Client: The target is a bacterial DUF1919 domain-containing protein: MKNKNFTIISNNCWGGRVYQRYGLPYTSPTIGLLLFADEYIKFVSNMKYYLSLDLEFIPKTESRYYEYYTEKDKYYPIGVLGDIEIVFLHYKSEDEAREKWNRRKQRINWNNLIVKFNDQNRATEEHIRAFDSLPYKNKLCFVAHPVEGTESTIQFTEFQNEKFVKNDITSYKRYINIDKYLNEHRD

The starting design is a 64-residue minibinder: MSKKFEKELDKAKEEIAKEIDKDVGGDYKKILFNEDDFGKYEDKNDKYFDLIDLIYDILKEKFK

Predicted complex (target, then binder):
Amino acid sequence: MKNKNFTIISNNCWGGRVYQRYGLPYTSPTIGLLLFADEYIKFVSNMKYYLSLDLEFIPKTESRYYEYYTEKDKYYPIGVLGDIEIVFLHYKSEDEAREKWNRRKQRINWNNLIVKFNDQNRATEEHIRAFDSLPYKNKLCFVAHPVEGTESTIQFTEFQNEKFVKNDITSYKRYINIDKYLNEHRD
Amino acid sequence: MSKKFEKELDKAKEEIAKEIDKDVGGDYKKILFNEDDFGKYEDKNDKYFDLIDLIYDILKEKFK
């Protein structure tokens, strides 16, 4: 692959898996983590602002998503950037999450962004349309059901009888030529 | 990034993969890039990418 200097901003672990597929270092802070739809749309709508904030942490009892955490047997650091929350799925501690977030966010290539969303994690049609309207050149939005009039959505038809895309970590290979996509969107 | 940076990074990737290969008794690079086996080798994948993550900063400073 000739174009190796891209930044993927991802609402879930999909971005990290793309870096891993190509054996690339993580040139993005959104690795091994999850943002619920409200949080992600706020984040990508004002990304430089949120990236300028200090990453803080809260206990699950203070989270807007406490039901999500009560259904899990595993601890996840819960990050806060101002008014948005981040689920640090693959981190063992707040210190690890803070260190890696702060280090990796400095690697963002603002001239070669790929911004990725999907219909998971409480996403609504309104969220998907808001995402589609953002001024990023390279947007991907994985959906189980078509959203009329959008340019960034890709339907994963294997999930057409589900409420949302159940898995985009490996399934995306059936719907996107990722090699071609990454090479066409290098700038 | 310069051609020198990318060459040194690729060299480090090979060296780390070889050391991890010893631990899994074989073709770790094939296992590492096989997305279907991700959970089976998660600890080894995390180790590989954490080391690459650290080496990236070292090399970026070197070729600054």

How does it sit?

Consultant: All structures and binding effects here are computed, not measured. The binder's third helix makes most of the contact. Its Asp50, Asp53 and Asp57 face a positive target patch of Lys100, Arg103, Arg104 and Arg107. Its Phe38 rests on target Arg17, while its Phe49, Ile52 and Tyr56 cover the surface around target Pro25. Elsewhere, binder Phe33 touches target Gly23, and binder Glu35, in a loop, pairs with target Arg21 and Lys173.

Client: What happens with binder glutamate 35 to aspartate plus aspartate 53 to alanine?

Consultant: This design scores below the parent, meaning the best design so far. One acid shortens, and the other loses the charge that paired with target Arg103, Arg104 and Arg107. No reliable pose emerges, and the pair cannot separate their effects.

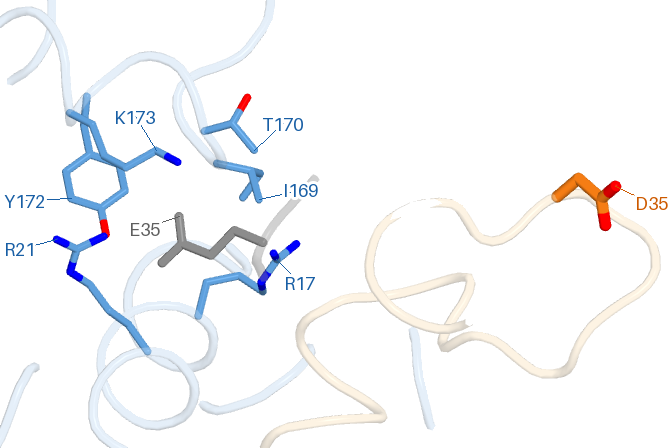
Glutamate 35 to aspartate, overlaid on the parent's pose near target Arg21 and Lys173, with the old side chain gray, the new orange and target residues blue. Here and below, any dashes link polar atoms that lie close in one sampled model; the text counts only contacts that most of the models share.

Client: And glutamate 35 to glutamine with phenylalanine 49 to leucine?

Consultant: It comes out behind in the prediction. Glutamine cannot form glutamate's salt bridges, and leucine lacks the ring that lay against target Gln20, Gly23 and Tyr26. Either could matter, but the new contacts are uncertain.

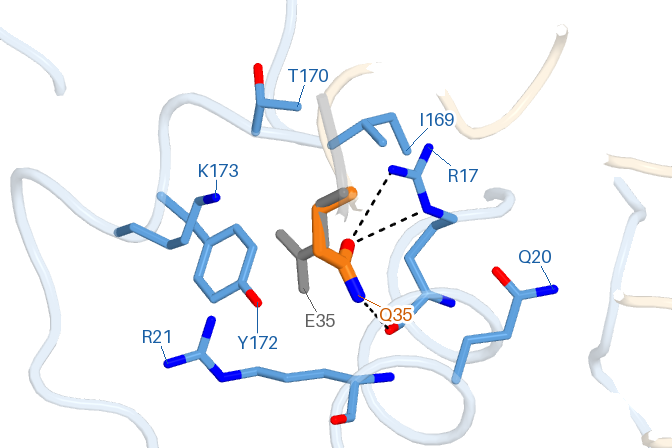
Glutamate 35 to glutamine, near target Arg21, Tyr172 and Lys173.

Client: What about glutamate 35 to aspartate alone?

Consultant: That is computed to be unfavorable. The charge stays, so perhaps the shorter acid is poorly placed for the salt bridges and the hydrogen bond to target Tyr172. There is no dependable pose to confirm this.

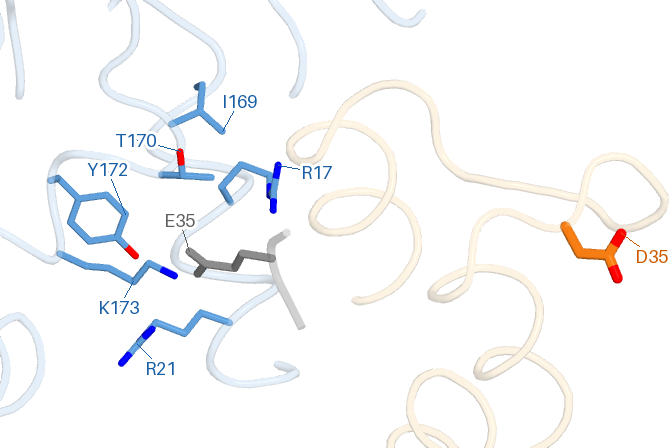
Glutamate 35 to aspartate, overlaid on the parent's pose beside target Arg21, Tyr172 and Lys173.

Client: Phenylalanine 38 to glycine?

Consultant: It scores below the parent, with its placement unresolved. Glycine leaves no side chain to cover target Arg17, and its flexibility may also loosen the binder's third helix.

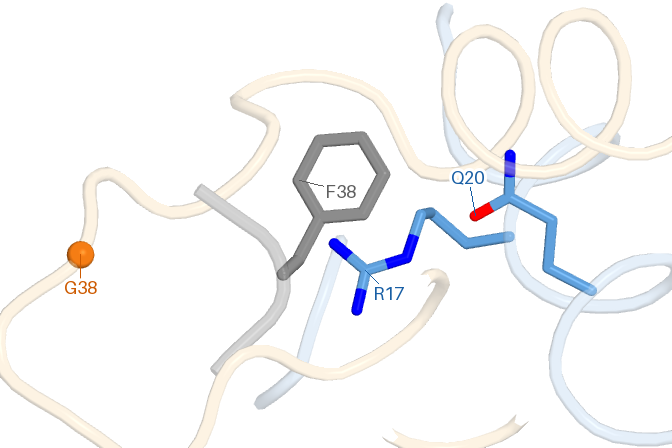
Phenylalanine 38 to glycine, overlaid on the parent's pose by target Arg17 and Gln20.

Client: Farther along that helix, aspartate 57 to threonine?

Consultant: The prediction is about level, so the parent stays. Threonine gives up salt bridges to target Arg103 and Arg107, but still touches the former and hydrogen-bonds to the latter. New contacts also appear at target His90. A neutral polar group seems sufficient here.

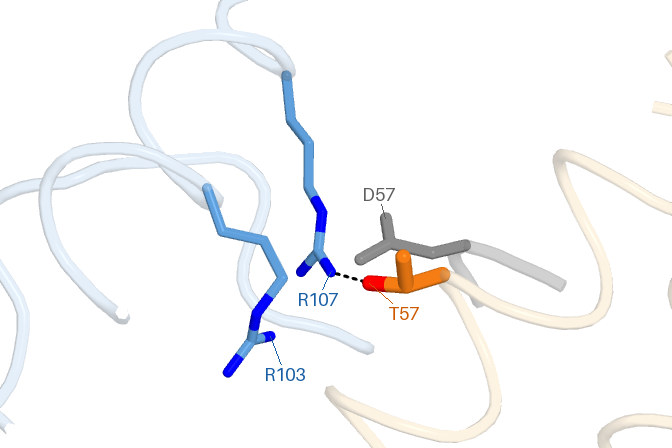
Aspartate 57 to threonine, facing target Arg103 and Arg107.

Client: How does phenylalanine 49 to leucine fare by itself?

Consultant: It comes out behind in the prediction. No trustworthy pose shows why, but the shorter, branched leucine may fit target Gln20, Gly23 and Tyr26 less well than the flat ring.

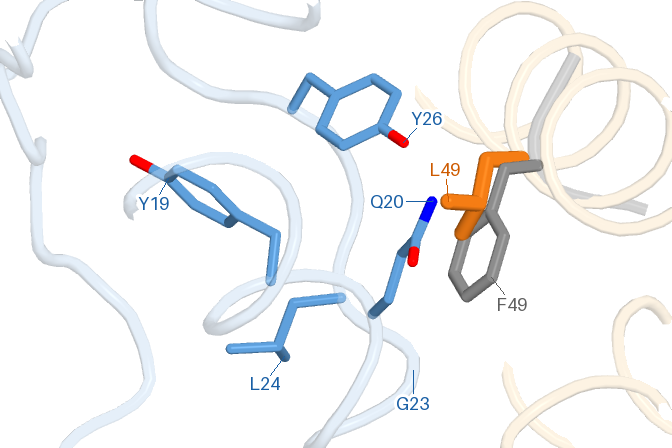
Phenylalanine 49 to leucine, beside target Gln20, Gly23 and Tyr26.

Client: In the second helix, phenylalanine 33 to arginine?

Consultant: This scores above the parent and replaces it. Where phenylalanine touched target Gly23, arginine lies against target Tyr22 and forms a salt bridge with target Asp179. These contacts may outweigh the nearby positive charge of target Arg21.

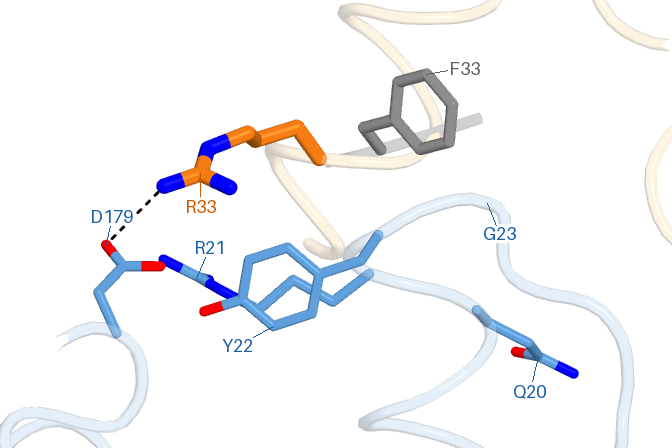
Phenylalanine 33 to arginine, among target Arg21, Tyr22, Gly23 and Asp179.

Client: What does tyrosine 56 to isoleucine do?

Consultant: It scores far below the new parent. Tyrosine spanned target Pro25, Thr27 and Arg107, whereas isoleucine keeps only Pro25. The binder shifts, its Leu9 leaving target Pro25 and its Asp10 losing a salt bridge to target Lys4. The broad ring probably helps seat the whole binder.

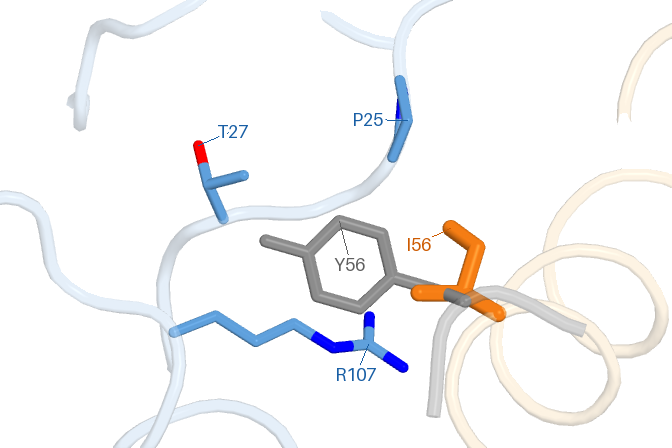
Tyrosine 56 to isoleucine, by target Pro25, Thr27 and Arg107.

Client: And isoleucine 20 to phenylalanine together with phenylalanine 38 to methionine?

Consultant: The pair comes out ahead in the prediction, and both mutations carry forward. Binder Met38 keeps the contact with target Arg17 and adds target Ile169. Position 20, in the binder's first helix, has no consistent target contact before or after. Neither mutation can be credited alone.

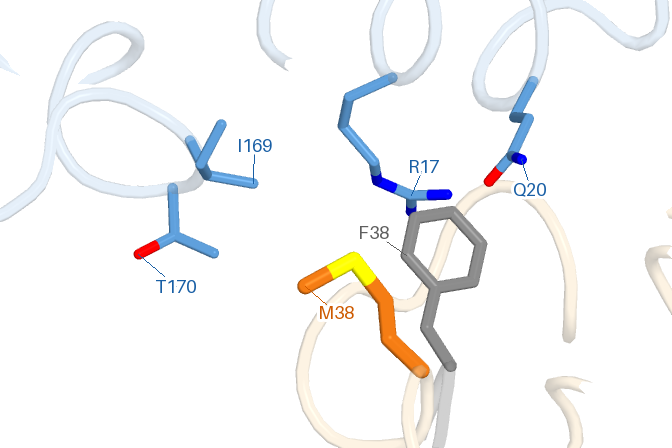
Phenylalanine 38 to methionine, near target Arg17 and Ile169.

Client: Glutamate 42 to arginine?

Consultant: It scores about even with the parent and is not kept. Either side chain only grazes target His90 from the third helix, which may be why reversing the charge matters so little.

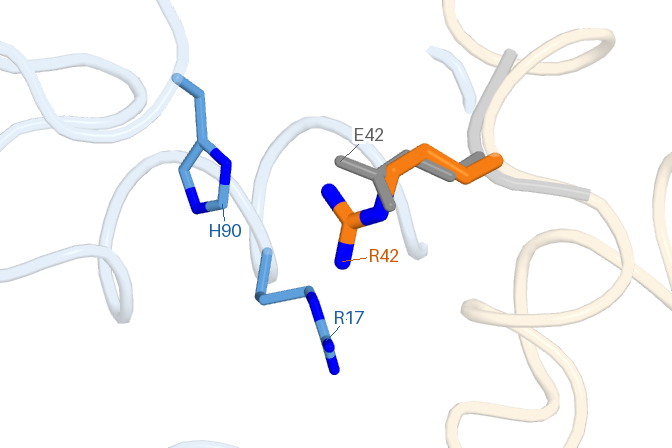
Glutamate 42 to arginine, near target Arg17 and His90.

Client: What about aspartate 57 to leucine?

Consultant: That is computed to be strongly unfavorable, and no reliable pose results. Leucine can form neither aspartate's salt bridges nor threonine's hydrogen bond to target Arg107, suggesting that this site needs a polar partner.

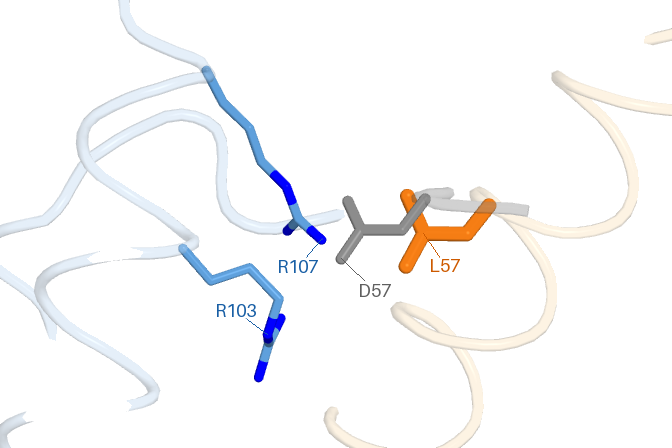
Aspartate 57 to leucine, beside target Arg103 and Arg107.

Client: And aspartate 53 to isoleucine?

Consultant: The design comes out far behind in the prediction. Binder Asp53 bridged target Arg103, Arg104 and Arg107. The new arrangement is uncertain, but a hydrophobic side chain would presumably deprive that positive cluster of a central countercharge.

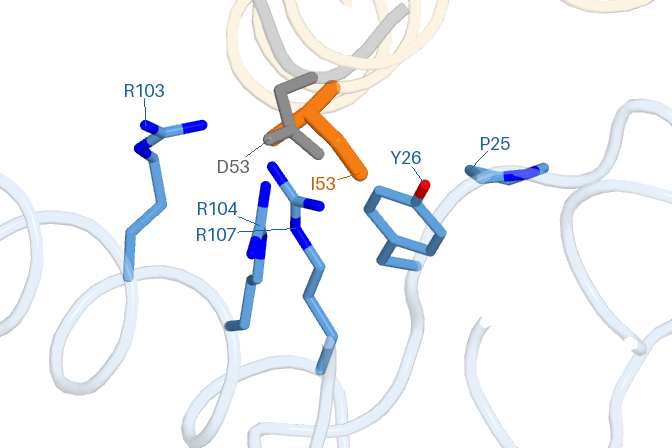
Aspartate 53 to isoleucine, overlaid on the parent's pose by target Arg103, Arg104 and Arg107.

Client: What if arginine 33 goes back to phenylalanine?

Consultant: It scores far below the parent. Here binder Arg33 rests against target Arg21, while phenylalanine returns to target Gly23. Binder Asp10 also loses target Lys4, and binder Tyr56 loses target Thr27. This parent shows no salt bridge to target Asp179, so that bond alone cannot explain the preference for arginine.

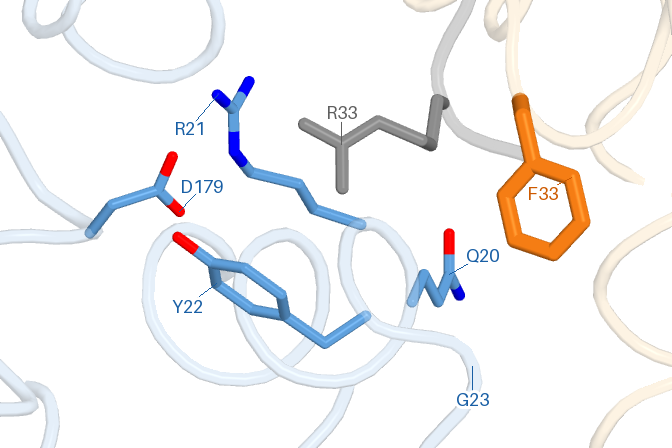
Arginine 33 to phenylalanine, near target Arg21, Gly23 and Asp179.

Client: How about glutamate 35 to serine with phenylalanine 49 to methionine?

Consultant: Together they are computed to be roughly neutral, and the parent stands. Serine loses glutamate's salt bridges but makes a backbone hydrogen bond with target Arg17, while binder Asp36 takes over target Lys173. Binder Met49 still reaches target Gln20 and Tyr26. The neighboring acid may compensate, and flexible methionine may fit where leucine does not, though neither mutation is seen alone.

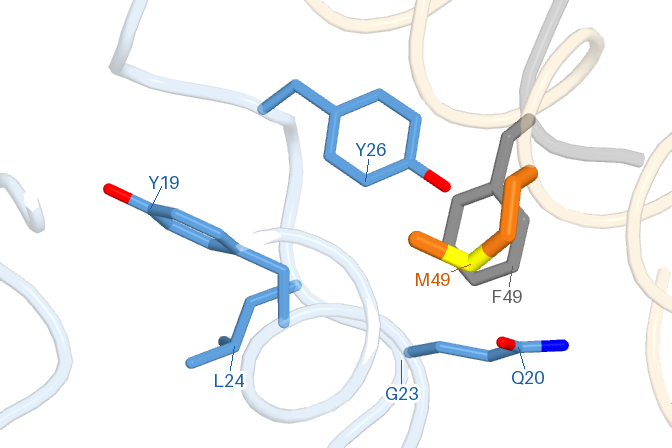
Phenylalanine 49 to methionine, beside target Gln20, Gly23 and Tyr26.

Client: And methionine 38 to leucine?

Consultant: This scores above the parent and is kept. Leucine stays against target Arg17 but gives up target Ile169, and target Lys173 switches from binder Glu35 to binder Asp36. The contacts do not clearly explain the gain.

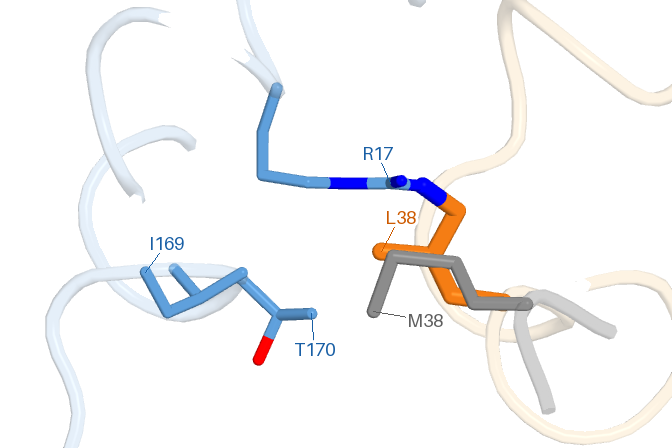
Methionine 38 to leucine, near target Arg17, Ile169 and Thr170.

Client: Which design is best overall?

Consultant: The one combining isoleucine 20 to phenylalanine, phenylalanine 33 to arginine and phenylalanine 38 to leucine. It scores far above the start, with a confidently predicted interface.

Its sequence is: MSKKFEKELDKAKEEIAKEFDKDVGGDYKKILRNEDDLGKYEDKNDKYFDLIDLIYDILKEKFK

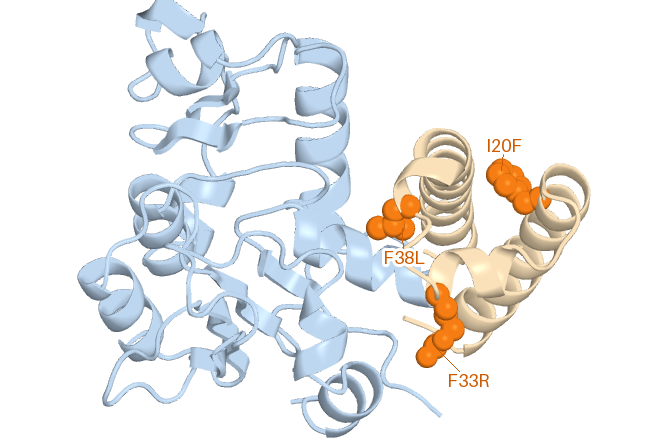
The whole final complex, with the target pale blue, the binder pale orange and side chains that differ from the start as orange spheres.

Client: So what does this target want from a binder?

Consultant: The predictions favor an acidic helix face against the target's positive patch: binder Asp53 at the center, Asp50 alongside, and an acid or small hydrogen-bonding residue at 57. They favor broad packing around target Pro25 and Tyr26, from binder Tyr56 and Phe49, with methionine a possible alternative at 49.

At binder position 38, they prefer a hydrophobic side chain against target Arg17, with leucine in the best design. At 33, they prefer arginine to phenylalanine, near target Arg21 and Asp179. An acid in the binder's loop, Glu35 or Asp36, partners target Lys173, while position 42 tolerates either charge.

In the binder, the predictions argue against hydrophobic replacements at 53 or 57, shorter branched side chains in place of the rings at 49 and 56, glycine at 38 and aspartate at 35.